Fitting an antibody to a T9SS type A sorting domain

The chemical problem at this site is how to cover a largely nonpolar surface, made of strands and the loops beside them, while accommodating its lysines and exposed backbone groups. The target is a T9SS type A sorting domain-containing protein from a candidate division TA06 bacterium, and the binder is an antibody Fv. Every structure and every verdict on binding here comes from computation, with nothing measured.

Target sequence: MGQNAPNPFKQLTTINYQLPQAGQVSLKIYNIAGQAVRTLVDEDKKVGSYEVVWDGKDESGQAVATGVYLYQIKAGKQGDIKKMIMLK

Starting antibody: VH: QVQLQQSGAELVRPGTSVKISCKASGYPMSRLLIGWVKQRPGHGLEWIGDIMAKLGFINYNEKFKGKATLTADTSSSTAYMQLSSLTSEDSAVYFCATEYGDSYYWGQGTTLTVSS VL: DIQMTQSSSSFSVSLGDRTTITCKASEDVYKLVAWFQQKPGNAPRLLISGDNKLATGVPSRFSGSGSGKDYTLSITSLQTEDVATYYCQQQASDHVTFGGGTKLEIK

The two are predicted to dock like this:
Amino acid sequence: MGQNAPNPFKQLTTINYQLPQAGQVSLKIYNIAGQAVRTLVDEDKKVGSYEVVWDGKDESGQAVATGVYLYQIKAGKQGDIKKMIMLK
Amino acid sequence: QVQLQQSGAELVRPGTSVKISCKASGYPMSRLLIGWVKQRPGHGLEWIGDIMAKLGFINYNEKFKGKATLTADTSSSTAYMQLSSLTSEDSAVYFCATEYGDSYYWGQGTTLTVSS
Amino acid sequence: DIQMTQSSSSFSVSLGDRTTITCKASEDVYKLVAWFQQKPGNAPRLLISGDNKLATGVPSRFSGSGSGKDYTLSITSLQTEDVATYYCQQQASDHVTFGGGTKLEIK
Repeated sequence: MGQNAPNPFKQLTTINYQLPQAGQVSLKIYNIAGQAVRTLVDEDKKVGSYEVVWDGKDESGQAVATGVYLYQIKAGKQGDIKKMIMLK
Repeated sequence: QVQLQQSGAELVRPGTSVKISCKASGYPMSRLLIGWVKQRPGHGLEWIGDIMAKLGFINYNEKFKGKATLTADTSSSTAYMQLSSLTSEDSAVYFCATEYGDSYYWGQGTTLTVSS
Repeated sequence: DIQMTQSSSSFSVSLGDRTTITCKASEDVYKLVAWFQQKPGNAPRLLISGDNKLATGVPSRFSGSGSGKDYTLSITSLQTEDVATYYCQQQASDHVTFGGGTKLEIK
């Protein structure tokens, strides 16, 4: 999974990831208190390369606070996690 | 409110390793983004890295890769920093810190003295 | 990494005077600058959080300002308890950095 771009971001950021084998993929955004604020991917996917966009909004559609967020992908045995910076 | 309690002062020989602890209360340590900071006289504050154990997130300042290792024990609500191959350059006060809510919480500091 | 530069390492100020401490970033940090106060033997204390916001419990004689690369901490009506070292910090990248610190002394 690549670093989100742009980073920092104000409105939209793109996260790229590769899936080397088919399976369930989960991609979630967490705040610095470890709370999930958004699920971007939660589905079965085939082998391939993917892009997903985050609009900086939580599950209720409200803009999240400015600051540090973590995004984590889980795909079978594989996982990755990175830090991103949200601007207001 | 979060409270961070660090282990006590250490006096160690060059070439050895030391492990500094940071115990969190008031919120689960594994959910906190725990940062580690070095302070030497004349060098100010240097960020070493941070860890969020719940998500398996660890990030290091390149300067401290190979020197510092960040770990955590969720059952004891304690984060750790190990410093390896100690030299006199590693003599400093080390802090753990975290941002929670609109506040910033610091441990009391751990003084490390590396002497021959 | 983003460098944070505090051009003055120390200066003396009279009680009751206004003073400012500056911090310059090597690139835009989008107001994600915090200011910390530290007295000898103690951990740092947050004064100003991101977006120039005064932290809870901090006297209103402290204020933050700035945008882009240039940030200031202002202290009006300087008190004896304000004698300390002040650090700026940025969190605009995945690597946190601090300024070198500015020590305030009473003239």

Numbering runs sequentially along each chain rather than following an antibody scheme. Antibody residues are marked heavy-chain or light-chain. In the starting model, the heavy chain covers the target's I32–G34 loop and the strand residues Y30, L70 and I81. The light chain reaches target P8 and L87, and both chains meet target K83. Each candidate is built on the incumbent, the best design so far, and compared with it.

1. With heavy-chain F57->W and light-chain D94->H, the predicted interaction with the target is weakened. The phenylalanine lies across target L70, I81 and K83, while the aspartate touches K83 and hydrogen-bonds to it through backbone. The candidate has no reliable docking arrangement, so a bulkier ring and a lost negative charge near the lysine are only possible explanations.

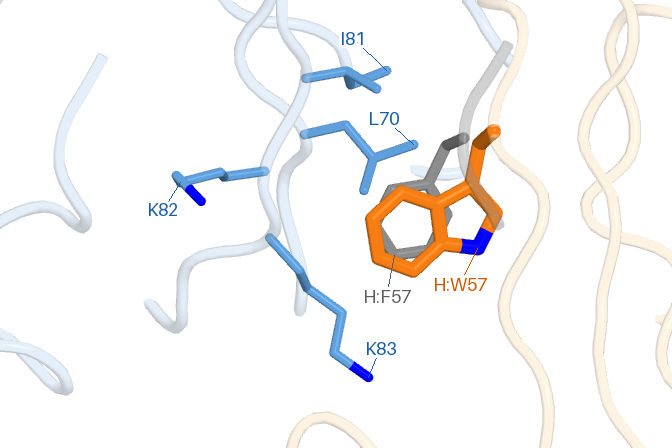
Heavy-chain F57->W beside target L70, I81 and K83, with the old side chain gray, the new one orange and target residues blue. Each close-up shows one of several predicted models, with close polar atoms joined by dashes; only those that persist from model to model count as bonds in the text.

2. Versus the incumbent, the candidate with heavy-chain R31->K and light-chain S93->G is probably the stronger binder. The lysine keeps the arginine's backbone-to-backbone hydrogen bond with target G34. The serine only grazes target I85, whereas the glycine makes a backbone hydrogen bond to target K83, perhaps helped by its flexibility. K83 meanwhile loses its salt bridge with heavy-chain D50 and its packing with light-chain D94. Both swaps carry forward.

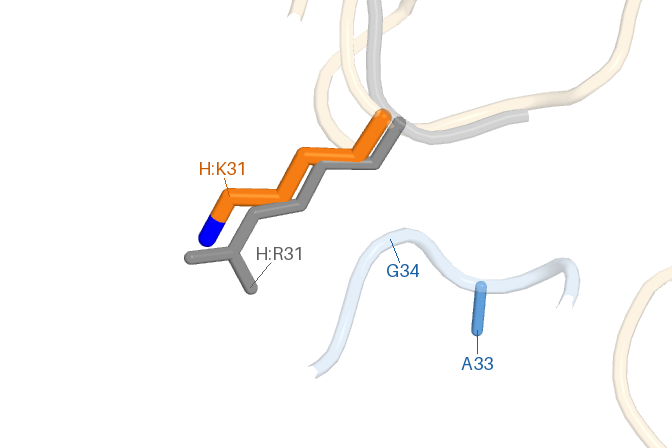
Heavy-chain R31->K near target A33 and G34.

3. The predicted affinity of the candidate with heavy-chain Y27->N and K31->L comes out far behind. In the incumbent, the tyrosine rests against target A33 and hydrogen-bonds to its backbone, and the lysine's backbone pairs with target G34. The new placement is uncertain. Asparagine is probably too short to do the tyrosine's job, though the leucine may share the blame.

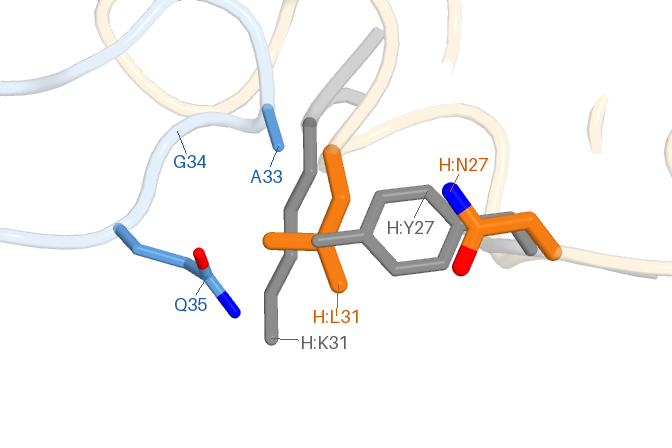
Heavy-chain Y27->N and K31->L near target A33, G34 and Q35.

4. The expected consequence of heavy-chain L33->I and F57->D is greatly weakened binding. The leucine sits against target I32, and the phenylalanine covers target L70, I81 and K83. No trustworthy complex emerges. Aspartate might seem a good partner for K83, but it would also put a charge against two hydrocarbon side chains, plausibly a costlier change than the isoleucine.

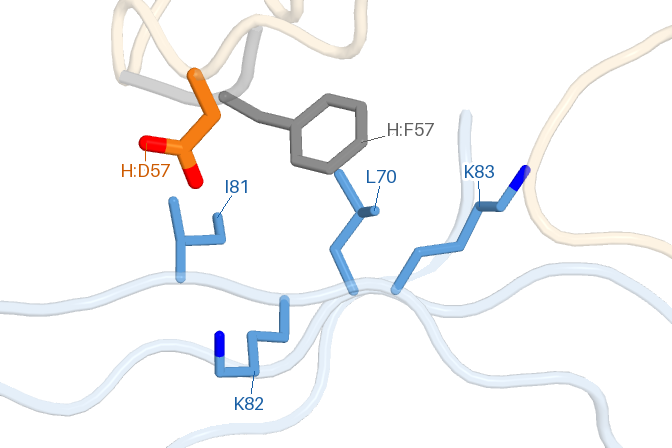
Heavy-chain F57->D, with the candidate laid onto the earlier design's pose, near target L70, I81 and K83.

5. Introducing heavy-chain M52->V and Y100->W sharply lowers the predicted affinity. The flexible methionine spans target I32, G34 and L70, linking loop to strand, and the tyrosine leans on target A33. This candidate cannot be placed with confidence. A short, branched valine may fail to bridge that gap, but the larger tryptophan could also interfere.

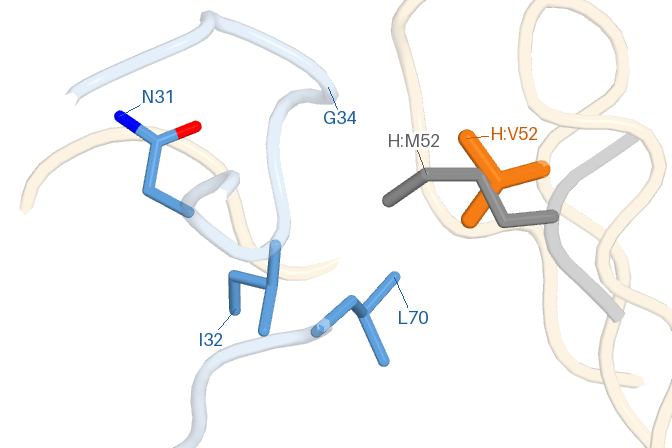
Heavy-chain M52->V near target I32, G34 and L70.

6. With heavy-chain G56->R and light-chain L32->V, the modelled interaction is much weakened. The arginine merely brushes target I81, as the glycine does. The leucine nestles against target L87, but the shorter valine only skims I85 and L87. Looser packing may contribute, as may the loss of glycine's backbone freedom in CDR-H2.

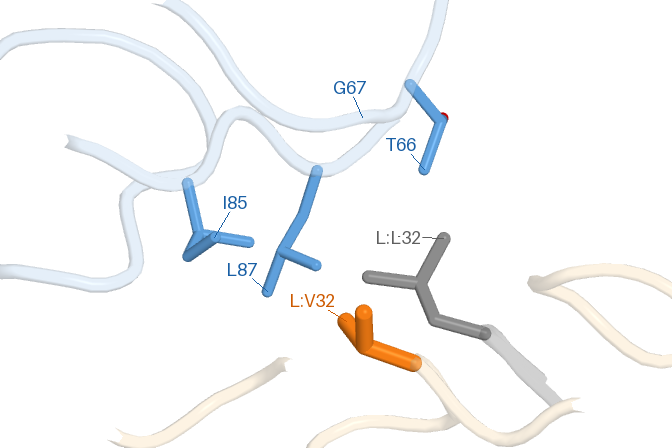
Light-chain L32->V near target I85 and L87.

7. The candidate with heavy-chain Y27->G and K31->R is probably a weaker binder than the incumbent. Glycine retains none of the tyrosine's hold on target A33, and arginine touches target G34 without the backbone hydrogen bond. Heavy-chain Y100 also leaves A33, and light-chain D94 loses its backbone bond to target K83. Since arginine makes the G34 bond in the starting design, the missing tyrosine is the likelier cause.

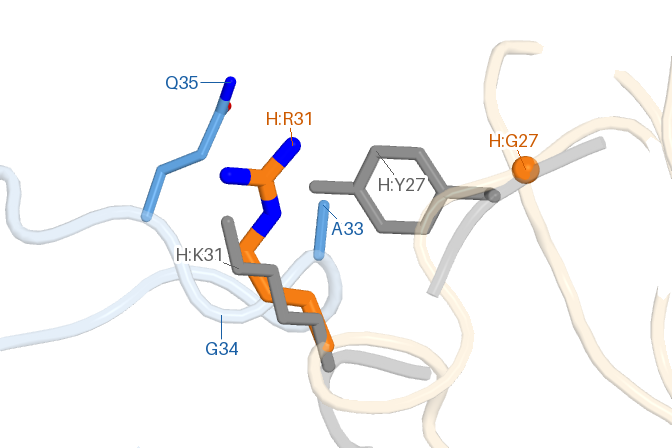
Heavy-chain Y27->G and K31->R near target A33, G34 and Q35.

8. For heavy-chain K54->N with light-chain A92->Y, the computed affinity comes out far behind. The lysine hydrogen-bonds to the backbone of target G34, and the alanine just reaches target I85. With no dependable structure for the candidate, it is unclear whether asparagine falls short of the loop or tyrosine crowds the light-chain edge of the interface.

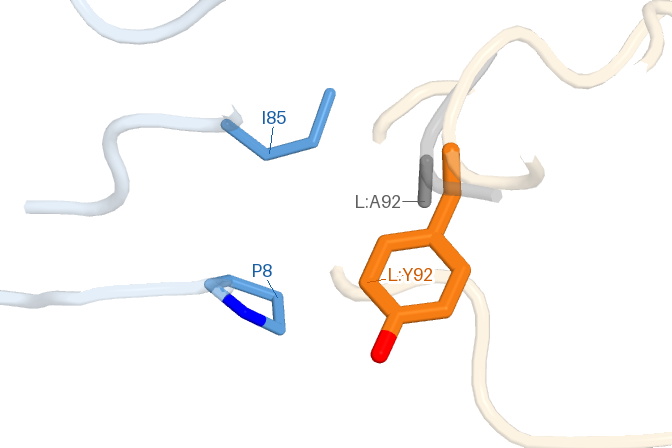
Light-chain A92->Y near target P8 and I85.

9. The predicted consequence of heavy-chain L55->F and light-chain L32->F is much weaker binding. The heavy-chain leucine fits among target Y30, L70 and I81, with a backbone hydrogen bond to target Q72, and the light-chain leucine meets target L87. The candidate finds no convincing fit. Both swaps preserve nonpolar character, so the size and shape of the rigid rings are the natural suspects.

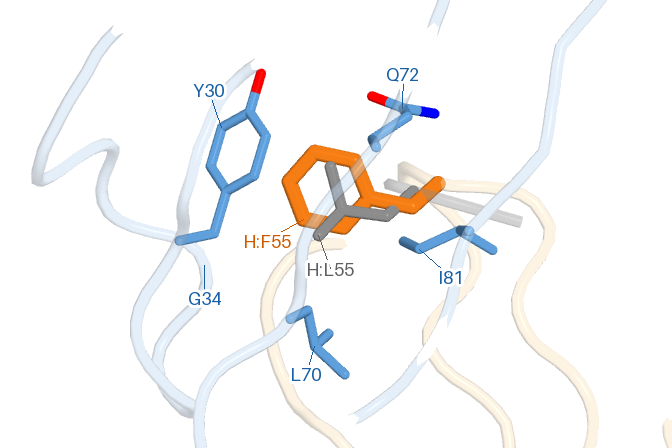
Heavy-chain L55->F near target Y30, L70, Q72 and I81.

10. Introducing heavy-chain G56->L and Y100->N lowers the expected affinity. The leucine makes no lasting contact, even with target I81, which the glycine grazes. The asparagine hardly reaches target A33, where the tyrosine rests. Heavy-chain F57 slips off target K83, while light-chain L32 picks up target I85. Neither large side chain tried at heavy-chain position 56 adds useful contact.

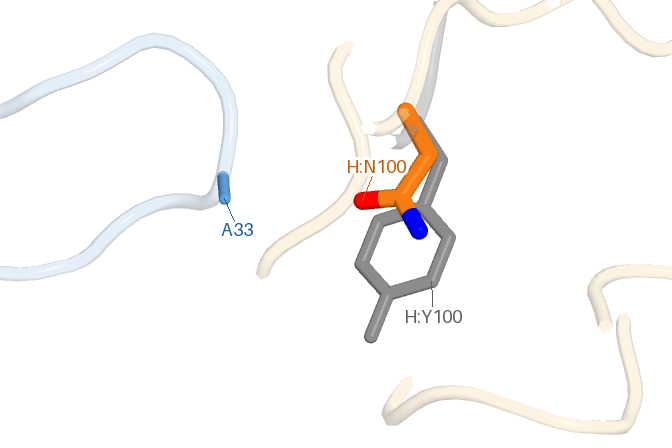
Heavy-chain Y100->N near target A33.

11. With heavy-chain L55->F and light-chain Y30->Q, the predicted interaction is greatly weakened. Phenylalanine again replaces the leucine seated among target Y30, L70 and I81, and glutamine removes the ring covering target P8 and L87. The docking is too uncertain to read new contacts, but a flexible amide is probably a poor substitute on that nonpolar patch.

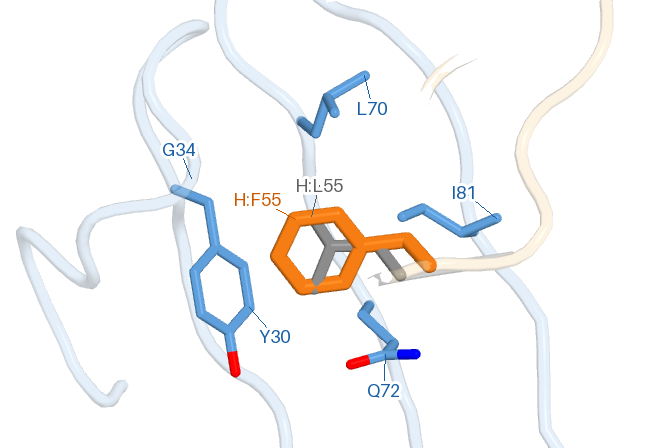
Heavy-chain L55->F near target Y30, L70, Q72 and I81.

12. Against the incumbent, the candidate with heavy-chain K54->R and L55->V is probably the weaker binder. Arginine preserves the hydrogen bond to the backbone of target G34. Valine keeps target Y30, I81 and the bond to Q72, but no longer reaches L70, which suggests it is too small. Light-chain Q91 takes over from light-chain D94 in bonding to target K83, and light-chain L32 gains target I85, evidently without making up the difference.

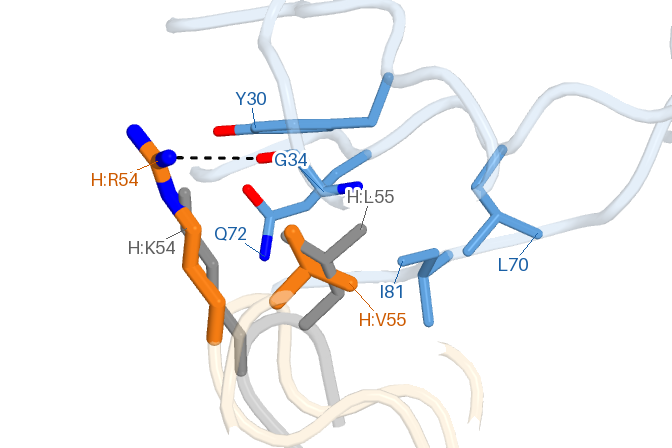
Heavy-chain K54->R and L55->V near target Y30, G34, L70 and I81.

13. The predicted affinity with heavy-chain K54->L and light-chain A92->T comes out ahead. Leucine trades the lysine's hydrogen bond for nonpolar contact with target G34, whose lack of a side chain allows a close approach. Threonine settles against target P8, whereas the alanine only brushes target I85. Either new contact could account for the gain, and both swaps join the incumbent.

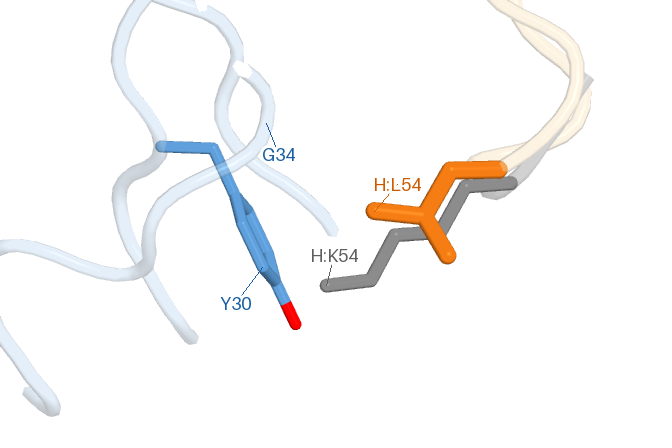
Heavy-chain K54->L near target Y30 and G34.

14. The computed consequence of heavy-chain L33->Y and E99->Q is greatly weakened binding. The leucine now only skims target I32, while the tyrosine engages both I32 and L70. Glutamine touches I32 as the glutamate does. However, heavy-chain M52 loses target I32 and G34, and light-chain L32 loses target L87. The ring seems to gain its contacts by displacing a neighbor, although removing the glutamate's charge may matter too.

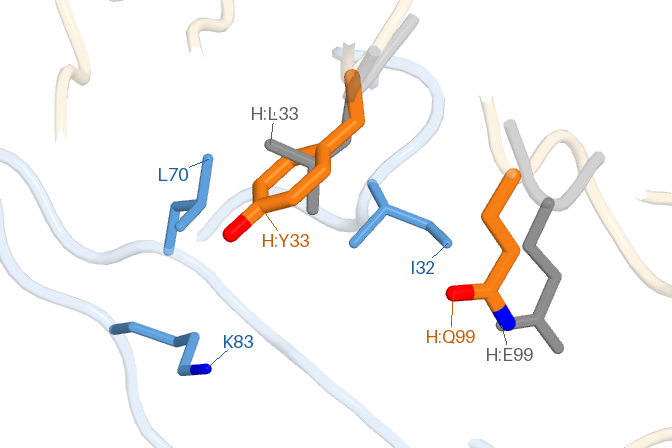
Heavy-chain L33->Y and E99->Q near target I32, L70 and K83.

15. Introducing heavy-chain L33->R and L55->F sharply lowers the predicted affinity. Arginine brings a charge to a position bordering target I32, and phenylalanine replaces the leucine among target Y30, L70 and I81. No credible binding mode results. Phenylalanine here has now fared badly with three different partners, which implicates it, although it is never tested alone.

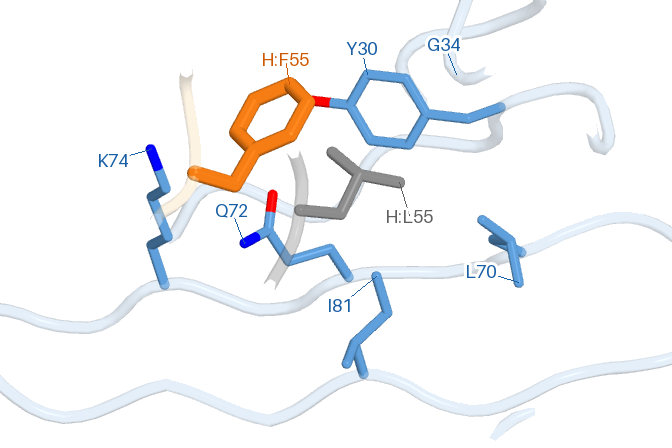
Heavy-chain L55->F near target Y30, L70, Q72 and I81.

16. With heavy-chain L55->I and Y104->T, the modelled interaction is strengthened. Isoleucine keeps target Y30, L70, I81 and the backbone bond to Q72, and adds packing against Q72. Neither residue at heavy-chain position 104 makes steady target contact. Heavy-chain K31 closes against target G34 and light-chain Q91 gains a backbone bond to target K83, while heavy-chain Y100 leaves target A33. A better-fitting isoleucine is plausible, but the threonine could act indirectly. Both swaps are kept.

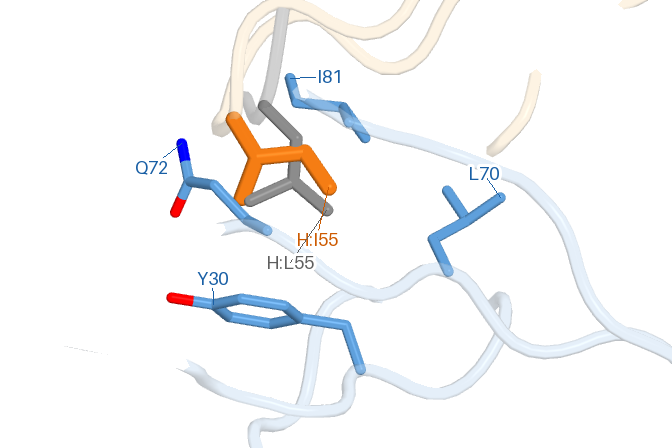
Heavy-chain L55->I near target Y30, L70, Q72 and I81.

Candidate 16 is the best overall, with a confidently modelled interface and far better predicted binding than the start. It carries heavy-chain R31->K, K54->L, L55->I and Y104->T, plus light-chain A92->T and S93->G.

Final antibody: VH: QVQLQQSGAELVRPGTSVKISCKASGYPMSKLLIGWVKQRPGHGLEWIGDIMALIGFINYNEKFKGKATLTADTSSSTAYMQLSSLTSEDSAVYFCATEYGDSTYWGQGTTLTVSS VL: DIQMTQSSSSFSVSLGDRTTITCKASEDVYKLVAWFQQKPGNAPRLLISGDNKLATGVPSRFSGSGSGKDYTLSITSLQTEDVATYYCQQQTGDHVTFGGGTKLEIK

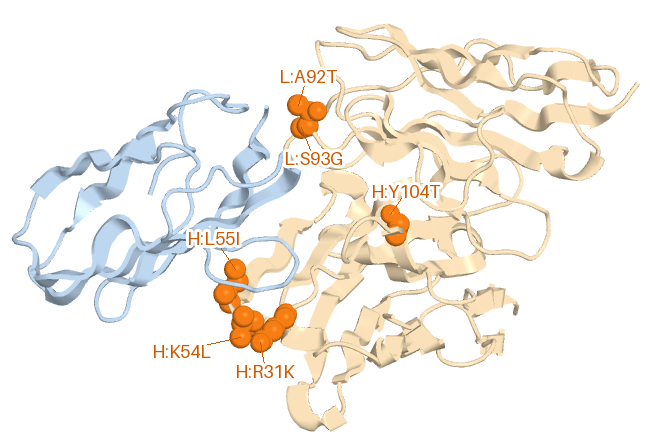
The whole final complex, with the target pale blue, the antibody pale orange and side chains that differ from the start as orange spheres.

The predictions favor closely fitted nonpolar side chains supported by backbone hydrogen bonds, with the caution that every swap comes in a pair. On the target's strands, Y30, L70 and I81 suit a medium aliphatic residue at heavy-chain 55, isoleucine in the best design, with heavy-chain F57 alongside. Heavy-chain M52 bridges to the target's I32–G34 loop. That loop is held by the ring and hydrogen bond of heavy-chain Y27, the backbone of heavy-chain K31, and contacts from heavy-chain L54 and E99. Target P8 and L87 favor the aromatic light-chain Y30. Target K83 is met by backbone bonds from light-chain Q91 and G93, and its original salt bridge appears dispensable.

The models argue against shrinking heavy-chain Y27, M52 or L55, putting a ring at heavy-chain 55, or replacing heavy-chain F57 with a charge or a larger ring. They also give no support to adding bulk at heavy-chain 33 or 56, or to changing the size of light-chain L32.